Client: The surface at issue is a face of an ACT domain-containing protein from Methanonatronarchaeia, built mostly from strands, with oily side chains in the middle and charged ones around them. An antibody Fv is meant to cover it. Here are the starting sequences, with HC for the heavy chain and LC for the light chain.

Target: MKLVKQVSVFLKNQPGELARLFKEIDDGGIDVSAFEIAEAGDFGVIRLITPEPERLKQKLGASDYTVSEVRVISINSGDVSRASAILGRSDINIEYAYSACHIDGENRVIMKVDDPEAGLNAIKK

Starting binder: VH: QVQLVQSGAEVKKPGSSVKVSCKASGGLDRRGLLSWVRQAPGQGLEWMGGIIPYLDFINYAQKFQGRVTITADESSAYMELSSLRSEDTAVYYCATEFTYDKGLYNDYWGQGTLVTVSS VL: DIQMTQSPSTLSASVGDRVTITCRASQNIDNFLAWYQQKPGKAPNLLIYKATNLQTGVPSRFSGSGSGTEFTLTISSLQPDDLATYYCQQIMPPSTFGQGTKVEVK

Here is the predicted structure of the unmutated complex.
Amino acid sequence: MKLVKQVSVFLKNQPGELARLFKEIDDGGIDVSAFEIAEAGDFGVIRLITPEPERLKQKLGASDYTVSEVRVISINSGDVSRASAILGRSDINIEYAYSACHIDGENRVIMKVDDPEAGLNAIKK
Amino acid sequence: QVQLVQSGAEVKKPGSSVKVSCKASGGLDRRGLLSWVRQAPGQGLEWMGGIIPYLDFINYAQKFQGRVTITADESSAYMELSSLRSEDTAVYYCATEFTYDKGLYNDYWGQGTLVTVSS
Amino acid sequence: DIQMTQSPSTLSASVGDRVTITCRASQNIDNFLAWYQQKPGKAPNLLIYKATNLQTGVPSRFSGSGSGTEFTLTISSLQPDDLATYYCQQIMPPSTFGQGTKVEVK
């Protein structure tokens, strides 16, 4: 388990916008390990996990996308129950979570918590 | 209905930092964009950055990138501007949308906080 | 960043006149544009959202039009209370304001 960077992309909630985003990512040759859509009416945020977050930010910024980043915790799915209990006892809130599928059955869960460093330290012990 | 109450005026020396707070009566609408906008004396409005807490999304204007930090908790937002210079003398406003139906528009504004940067 | 250009910078008109303020965006912003009124010493007030929608409580003499790159705020019959500076704003982060139009009433 480790801290990773999530790249968040601000998009209009209109037909074709997601496809346009992924075409830019594909044109840059950048792999996406996980994503989810957090929707807020006329707009939304696409949350992306990639092995190359700095390349992704640079590519999308050059294509006039508005991006931001935040640190999140990546854990194996088998650790979710234990990690969530530890975070709860440590008074560390889980703000959202989503899964990332792996070929051959090992899955990761991405967790955004209110204190990523403290959360990771708590889970490690 | 909604009131945004900002912290009081500040006088700062060049090179220091300032942190302005913005408290929403009844709590911050975490689904709305909360923006920080400044206005130097006799000048126009200048957007500095904004946060949508529900989306975990923060964006800064390029001019302020690296000097500004925007954060929020359940009731308040904060803007910290570092490495202050005399041209940072301005009134600083927080503003937000309190209804979901309008999108990202600023229909509620704080009273403004005067920050004066002088030796 | 998207540049917003307002014209005119200053406008002087008589009570009852029709007043038009124009805002041009450096690229297409669809209808993601707002208009604000700011009176001296006060925070701005939202007049128009989504380019054409009148904010609750704003007098019906105010209207907005346009889409894409060219937008207009119209005051159909100028009143003495309309002495203010008016700003357009494109609202997609990173957001930008026009430089403002100061309206003086003769």
């Amino acid at each position: 388990m480790k801290l990773v960077k999530q790249v968040s992309v601000f998009l209009k909630n209109q037909p074709g916008e997601l496809a346009r985003l992924f075409k830019e990512i594909d044109d840059g040759g950048i792999d996406v390990s996980a994503f989810e859509i957090a929707e807020a009416g006329d707009f939304g945020v696409i949350r992306l996990i990639t092995p190359e977050p700095e390349r992704l930010k640079q590519k999308l910024g050059a294509s006039d996308y508005t991006v931001s980043e935040v640190r999140v915790i990546s854990i194996n799915s088998g650790d979710v129950s234990r990690a969530s209990a530890i975070l709860g006892r440590s008074d560390i809130n889980i703000e959202y979570a989503y899964s990332a599928c792996h070929i051959d059955g090992e899955n990761r869960v991405i967790m955004k918590v209110d204190d990523p460093e403290a959360g990771l330290n708590a889970i490690k012990k | 209905q909604v009131q945004l109450v900002q912290s009081g005026a500040e006088v700062k020396k060049p090179g220091s930092s300032v942190k302005v707070s913005c408290k929403a009566s009844g709590g911050l609408d975490r689904r709305g964009l909360l923006s920080w906008v400044r206005q130097a004396p006799g000048q126009g409005l200048e957007w500095m950055g904004g946060i949508i807490p529900y989306l975990d999304f923060i964006n800064y204007a390029q001019k302020f990138q690296g000097r500004v930090t925007i954060t929020a908790d359940e009731s308040s937002a904060y803007m910290e501007l570092s490495s202050l210079r005399s041209e940072d003398t301005a009134v600083y406003y927080c503003a937000t949308e309190f209804t979901y139906d309008k999108g990202l528009y600023n229909d509620y504004w704080g009273q403004g906080t005067l920050v004066t940067v002088s030796s | 960043d998207i540049q917003m250009t307002q014209s005119p910078s200053t406008l002087s008109a008589s009570v009852g006149d029709r007043v038009t303020i124009t805002c041009r965006a450096s690229q297409n912003i669809d209808n993601f544009l707002a208009w604000y009124q700011q009176k001296p010493g006060k925070a701005p007030n939202l007049l128009i959202y989504k380019a054409t929608n009148l904010q609750t409580g704003v007098p019906s003499r105010f209207s907005g039009s346009g889409s894409g790159t060219e937008f207009t705020l119209t005051i159909s019959s100028l009143q003495p209370d309309d002495l203010a500076t008016y700003y357009c704003q494109q609202i997609m982060p990173p957001s930008t304001f026009g430089q403002g139009t100061k309206v003086e009433v003769k």

How does the starting binder sit on that face?

Consultant: Numbering runs sequentially along each chain. In the starting model, HC F57 and HC L55, both in CDR-H2, cover the oily center: F57 meets the target's F10, V45, T66 and S68, while L55 meets the target's A38, A40 and V45 and makes a backbone hydrogen bond to its R47. HC L104 in CDR-H3 adds contact with the target's F10 and F43. On the light chain, F32, M92 and P93 extend the oily contact, D30 forms a salt bridge with the target's K12, and K50 forms one with its D42.

Client: How far can I trust statements like that?

Consultant: As predictions only. Nothing here has been tested at the bench; the structures are computed, and each effect is judged by how favorably a structure prediction model rates the interface.

Client: Start with the double mutant HC I52K + LC D30Q. I52 is in CDR-H2 and D30 in CDR-L1.

Consultant: Predicted affinity falls sharply, so the baseline stays as it is. I52 only grazes the target's F10, while D30 holds the salt bridge to the target's K12. The mutant has no reliably placed interface to compare. Glutamine has no charge to pair with K12, and lysine brings charge toward an aromatic ring; either could contribute, and the pair can't be separated.

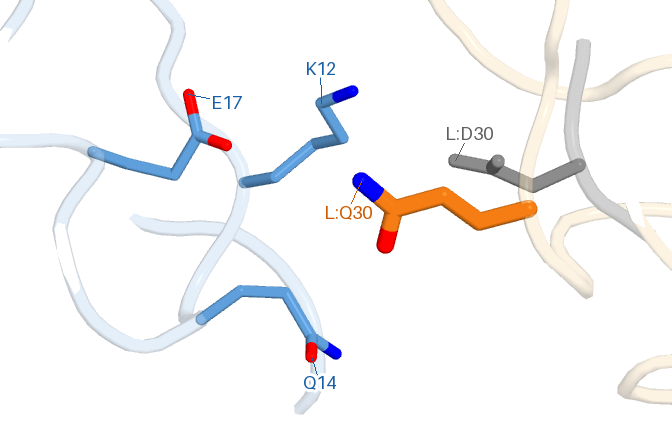
The D30Q substitution in LC, with the old side chain in gray, the new one in orange and the target's K12, Q14 and E17 in blue. In every panel, a dashed line is a polar contact in that particular model; the text counts only contacts that most of the models share.

Client: Next, HC F57L + LC D30Y. That changes the phenylalanine in the middle of CDR-H2 and the same light-chain aspartate.

Consultant: This pair is strongly disfavored by the calculation, and the baseline is kept. F57 spans the target's F10, V45, T66 and S68, and D30 pairs with K12; neither new side chain is placed with confidence. Leucine is oily but lacks the aromatic ring, and tyrosine lacks the negative charge, so both losses are plausible causes.

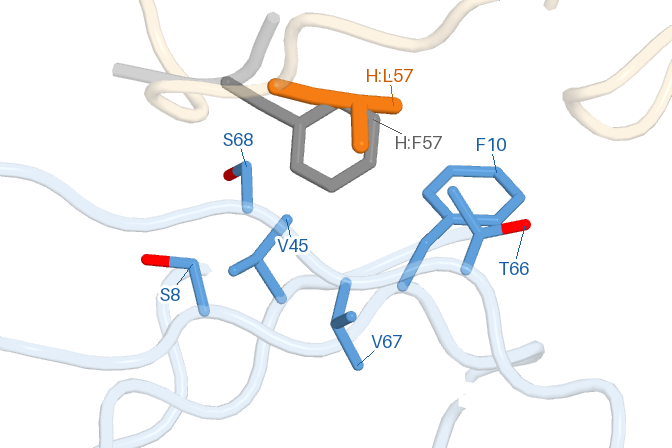
The F57L substitution in HC, beside the target's S8, F10, V45, T66, V67 and S68.

Client: What about HC Y100R alone, in CDR-H3?

Consultant: Predicted binding is essentially unchanged, and the baseline stays. Y100 has no steady contact with the target. The arginine gains a modelled salt bridge with the target's E39, as opposite charges allow, yet that brings no clear predicted benefit. A new contact in a model is not automatically a gain.

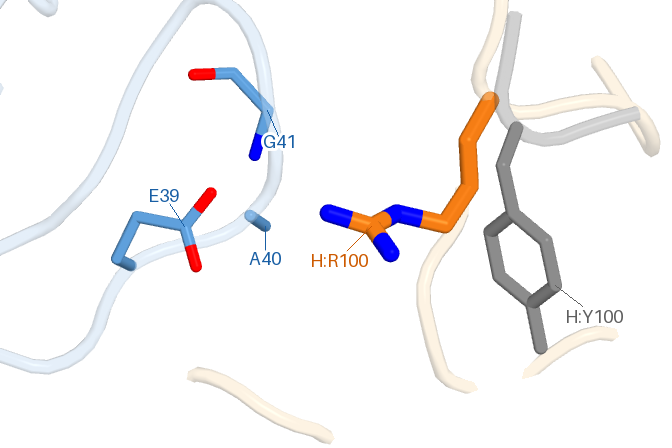
The Y100R substitution in HC, with the target's E39, A40 and G41.

Client: Then HC I58T + LC D30E, one substitution in CDR-H2 and one in CDR-L1.

Consultant: This mutant is expected to help, and it becomes the baseline. At HC 58, the isoleucine and the threonine both touch the target's S68 only lightly. At LC 30, glutamate keeps the salt bridge with K12, and HC L55 also gains contact with the target's E39. Keeping the negative charge probably matters at LC 30, but the pair doesn't show which substitution earns the improvement.

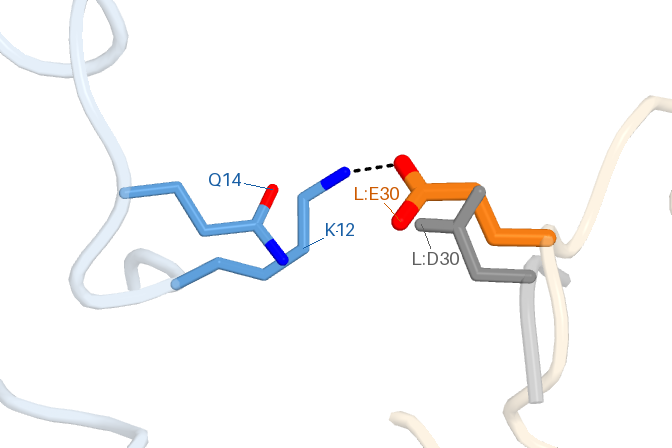
The D30E substitution in LC, facing the target's K12 and Q14.

Client: Now HC R31M + HC K102M, in CDR-H1 and CDR-H3.

Consultant: Predicted affinity falls, and the baseline holds. R31 makes slight contact with the target's E39 and A40, and K102 has no steady contact. Neither methionine is placed reliably. Two positive charges disappear near a region that includes the acidic E39 and D42, which may weaken the charge match, though the two effects can't be told apart.

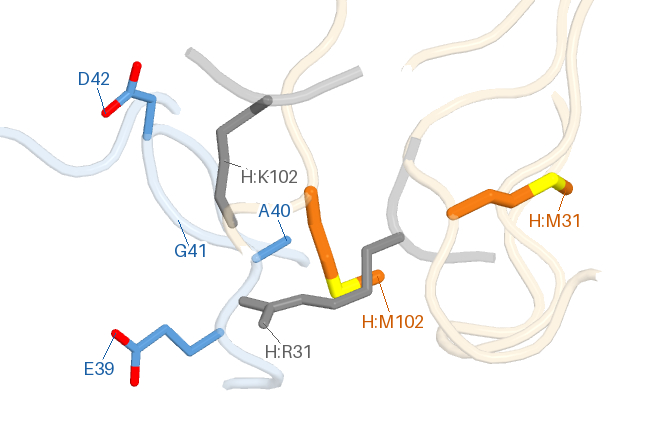
The R31M and K102M substitutions in HC, near the target's E39, A40, G41 and D42.

Client: Try HC Y100R again, on the updated baseline.

Consultant: This time the substitution is disfavored by the calculation, and it isn't carried forward. The arginine now pairs with the target's D42, and HC I52 gains contact with F43. Against that, HC L55 loses contact with E39 and G44, and LC F32 loses F43. The lost packing may outweigh the new charge pair. The same substitution can be scored differently once its surroundings change.

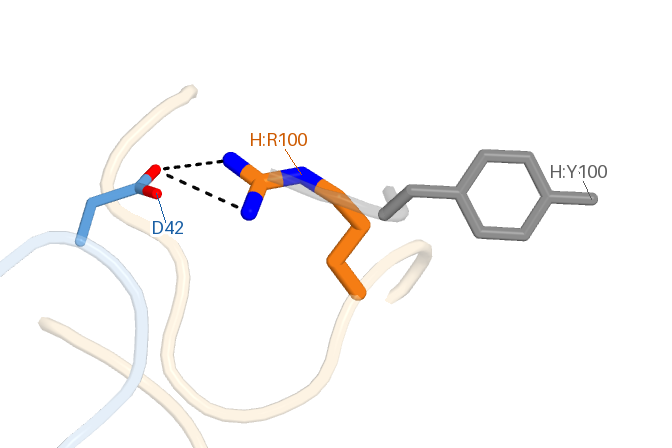
The Y100R substitution in HC on the updated baseline, with the target's D42.

Client: And HC L55V + HC L104F, which changes two oily residues, one in CDR-H2 and one in CDR-H3?

Consultant: It is expected to hurt, so the baseline is unchanged. L55 covers the target's A38, E39, A40, G44 and V45, with its backbone bonded to R47; L104 covers F10 and F43. The replacements have no dependable placement. Valine is smaller than leucine and phenylalanine is bulkier, so one or both may fit the existing packing poorly.

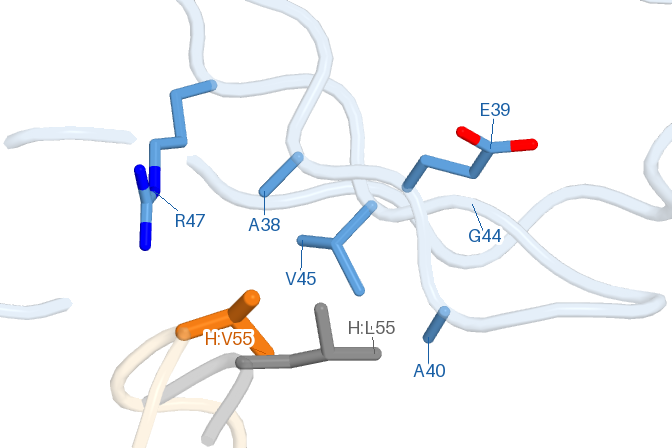
The L55V substitution in HC, among the target's A38, E39, A40, G44, V45 and R47.

Client: HC L33A, in CDR-H1?

Consultant: Predicted binding is improved, and L33A joins the baseline. Neither the leucine nor the alanine has a steady contact with the target. Elsewhere, HC F57 gains contact with the target's S8 and V67, and LC E30 gains a hydrogen bond to Q14, while HC L55 loses G44. Those shifts accompany the improvement, but the contacts don't show how a residue away from the target would cause them.

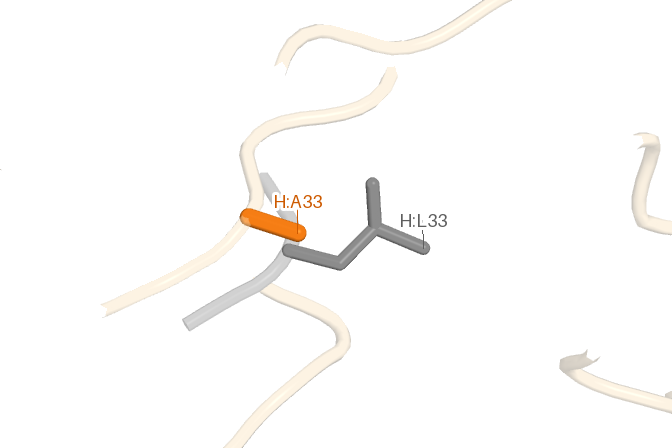
The L33A substitution in HC, with no target residue close enough to be drawn.

Client: LC S95A, in CDR-L3?

Consultant: The calculation sees no real difference, and the baseline stays. Serine and alanine are both small, and neither has a steady contact with the target, so a neutral result is unsurprising.

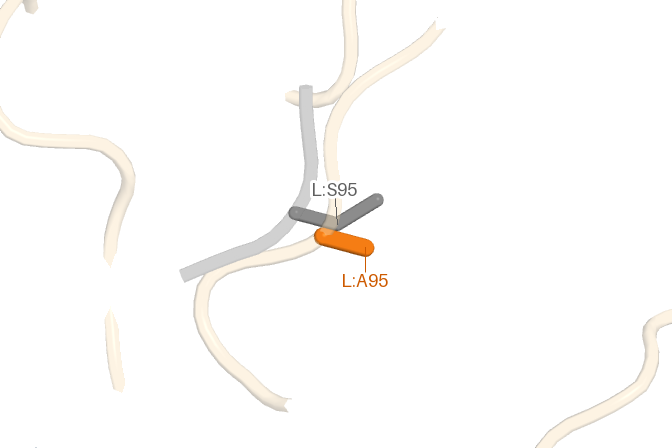
The S95A substitution in LC, with no target residue close enough to be drawn.

Client: Next, HC L55F + HC Y100W, two larger aromatic side chains in CDR-H2 and CDR-H3.

Consultant: Predicted affinity drops a long way, and the baseline is kept. L55 packs against the target's A38, A40 and V45 and keeps its backbone bond to R47; Y100 lightly touches A40 and G41. The mutant's contacts can't be read with confidence. Extra bulk beside small alanines and a glycine may be hard to accommodate, but the pair leaves the blame shared.

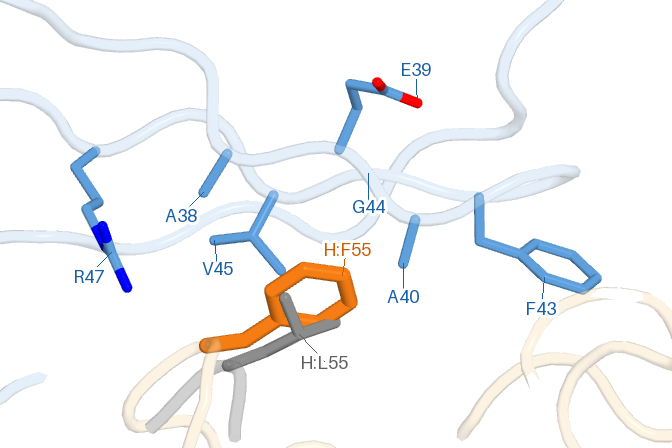
The L55F substitution in HC, near the target's A38, E39, A40, F43, G44, V45 and R47.

Client: HC I52K + LC M92F, in CDR-H2 and CDR-L3?

Consultant: This is strongly disfavored by the calculation, and nothing is carried forward. In this baseline, I52 packs against the target's F10, and M92 against K12 and F43. Neither replacement has a trustworthy position. Putting a charged lysine where an oily side chain meets F10 is a likely problem, although phenylalanine at LC 92 could also contribute.

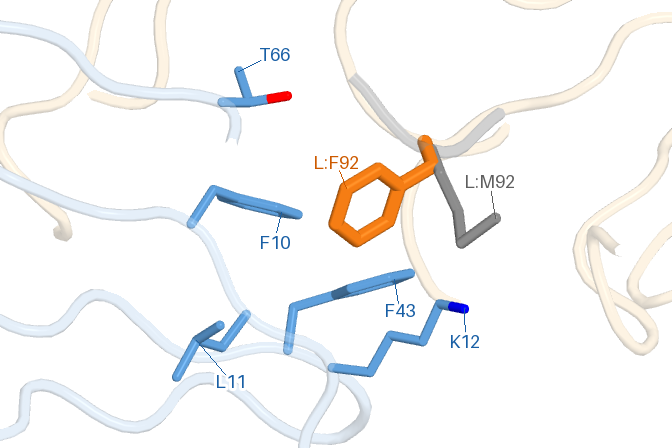
The M92F substitution in LC, with the target's F10, L11, K12, F43 and T66.

Client: Now HC Y100R + LC F32W, the CDR-H3 arginine together with a tryptophan in CDR-L1.

Consultant: Predicted binding is improved, and both substitutions enter the baseline. R100 has no steady contact with the target, whereas Y100 lightly touched A40 and G41. LC F32 packed against K12 and F43; W32 reaches F10, K12, D42 and F43. HC I52 moves its contact from F10 to F43, and HC L55 also gains F43. The larger aromatic surface of tryptophan may help, but no mutant tests F32W alone.

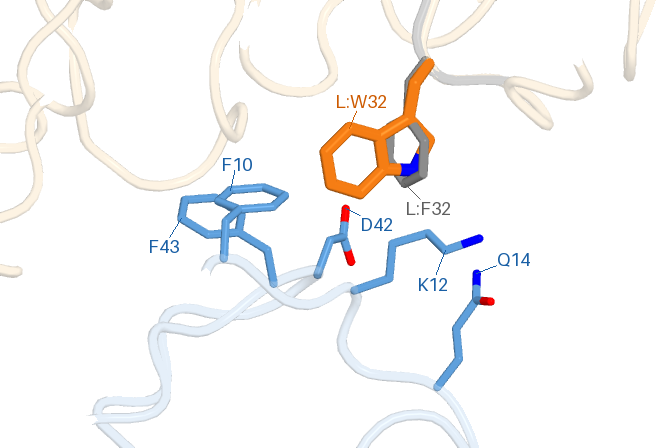
The F32W substitution in LC, surrounded by the target's F10, K12, Q14, D42 and F43.

Client: HC L28S, in CDR-H1?

Consultant: It is expected to help, and it is carried forward. Neither leucine nor serine has a steady contact with the target, and the one listed change is a loss, HC I52 from F43. The contacts therefore don't explain the gain.

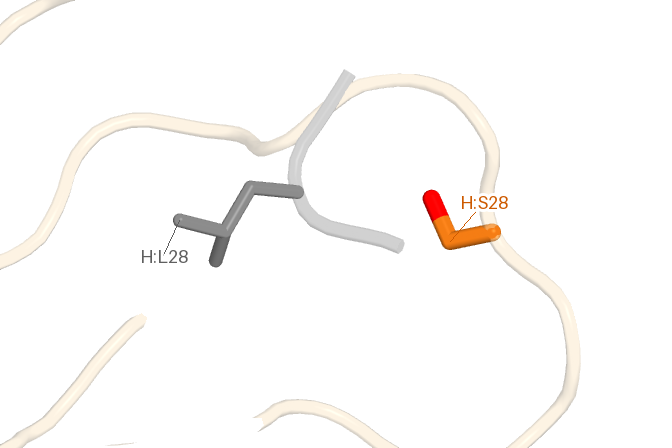
The L28S substitution in HC, with the old binder laid onto the new pose and no target residue close enough to be drawn.

Client: HC D29I + LC M92L, one in CDR-H1 and one in CDR-L3?

Consultant: Predicted affinity hardly moves, so the baseline remains. Position 29 has no steady target contact with either residue. M92 only brushes K12 here, and L92 packs against it more fully, but LC W32 loses F10. That gain and loss may roughly cancel.

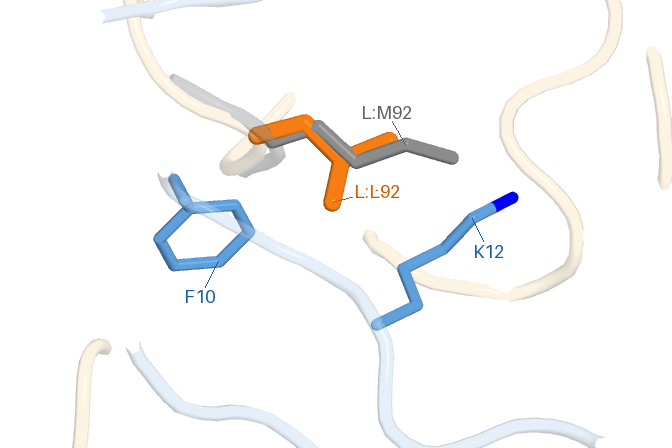
The M92L substitution in LC, tested alongside D29I in HC, with the target's F10 and K12.

Client: HC F57Y + LC P93K?

Consultant: The calculation puts this mutant far below the baseline, which is retained. F57 now spans the target's S8, V9, F10, V45, T66, V67 and S68. P93, in CDR-L3, packs against F10 and T66 and makes a backbone hydrogen bond to T66. Neither new residue is modelled with confidence. Tyrosine adds a polar group at an oily contact and lysine adds charge near F10, so either may be at fault.

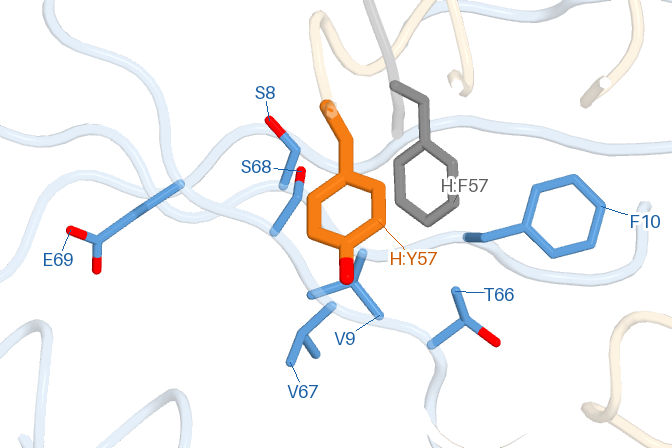
The F57Y substitution in HC, facing the target's S8, V9, F10, T66, V67, S68 and E69.

Client: LC P94L, the neighboring proline in CDR-L3?

Consultant: Predicted binding is reduced, and the baseline stays. P94 packs against the target's T66, but L94 only skims it, and the backbone bond from P93 to T66 disappears. Here a single substitution accompanies both losses, which plausibly account for the lower prediction. Leucine is oily too, so oiliness alone doesn't suffice.

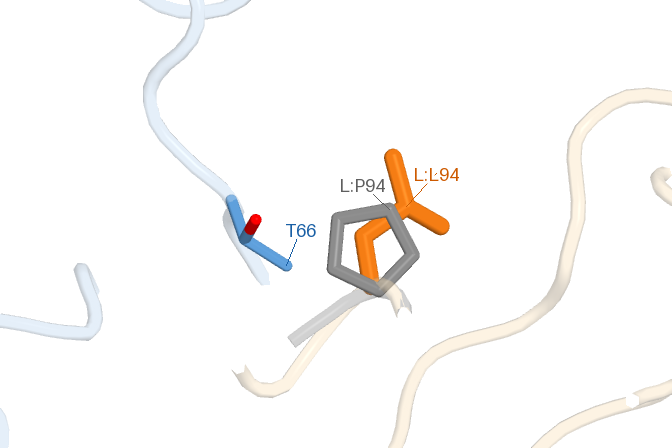
The P94L substitution in LC, beside the target's T66.

Client: And LC M92L by itself?

Consultant: Predicted binding is unchanged, and methionine remains in the baseline. L92 packs against F10 and K12, where M92 barely meets K12, but W32 again gives up F10. One oily side chain may simply be taking over contact from another.

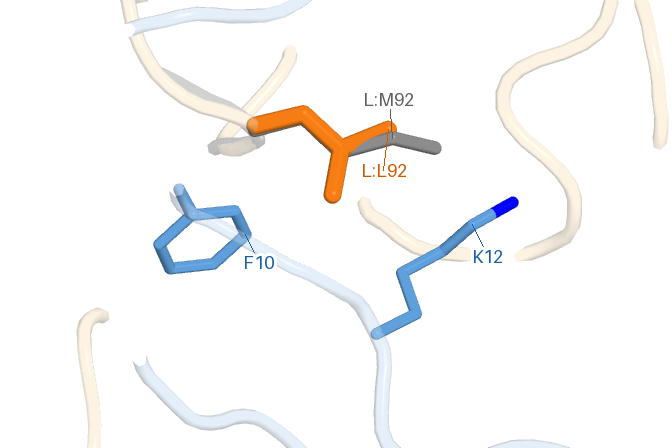
The M92L substitution in LC without a partner, beside the target's F10 and K12.

Client: Which design comes out on top overall, and what does it carry?

Consultant: The best is the baseline reached with L28S. Relative to the start, it carries HC L28S + HC L33A + HC I58T + HC Y100R + LC D30E + LC F32W. Its predicted affinity is far better than the starting design's, though the model is only moderately confident in the interface.

Final binder: VH: QVQLVQSGAEVKKPGSSVKVSCKASGGSDRRGALSWVRQAPGQGLEWMGGIIPYLDFTNYAQKFQGRVTITADESSAYMELSSLRSEDTAVYYCATEFTRDKGLYNDYWGQGTLVTVSS VL: DIQMTQSPSTLSASVGDRVTITCRASQNIENWLAWYQQKPGKAPNLLIYKATNLQTGVPSRFSGSGSGTEFTLTISSLQPDDLATYYCQQIMPPSTFGQGTKVEVK

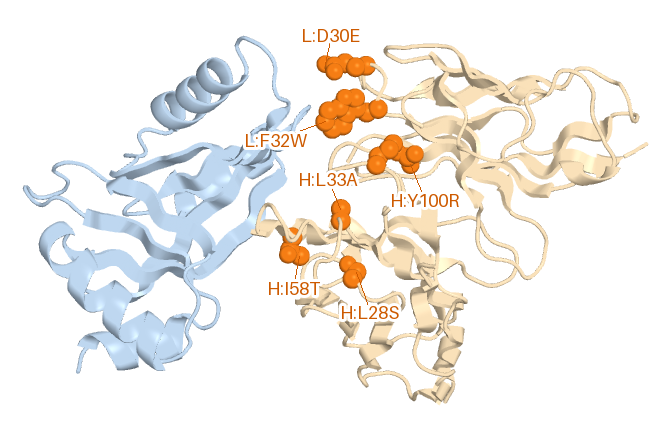
The whole final complex, with the target in pale blue, the binder in pale orange and the side chains that differ from the start as orange spheres.

Client: So what does this target want from a binder?

Consultant: The predictions favor an oily CDR-H2 over the central strands. HC F57 has the broadest contact, and both leucine and tyrosine there appear only in mutants that score far worse, each with a partner. Keeping phenylalanine is the cautious choice. HC L55 fits the patch around the target's A38, A40, F43 and V45; valine and phenylalanine there also come in disfavored pairs. HC I52 is best left oily, since lysine features in two strongly disfavored pairs.

Client: And the light chain?

Consultant: At LC 30, the predictions favor a negative charge facing the target's K12. Glutamate is in an improved pair, while glutamine and tyrosine are in poor ones. A broad aromatic at LC 32 looks promising against F10 and F43, but tryptophan was tested only with Y100R. LC P94 is the clearest case for leaving a residue alone, because P94L is disfavored on its own. P93 is worth keeping too, with less certainty. At LC 92, methionine and leucine are interchangeable in the calculation, and phenylalanine is unproven.

Client: What else should a designer avoid?

Consultant: Avoid counting on an added salt bridge alone: HC Y100R gains one in two settings without a predicted benefit, and in the improved mutant its arginine has no steady contact. Avoid dismissing residues away from the target as well, since L33A and L28S are each expected to help for reasons the contacts don't reveal.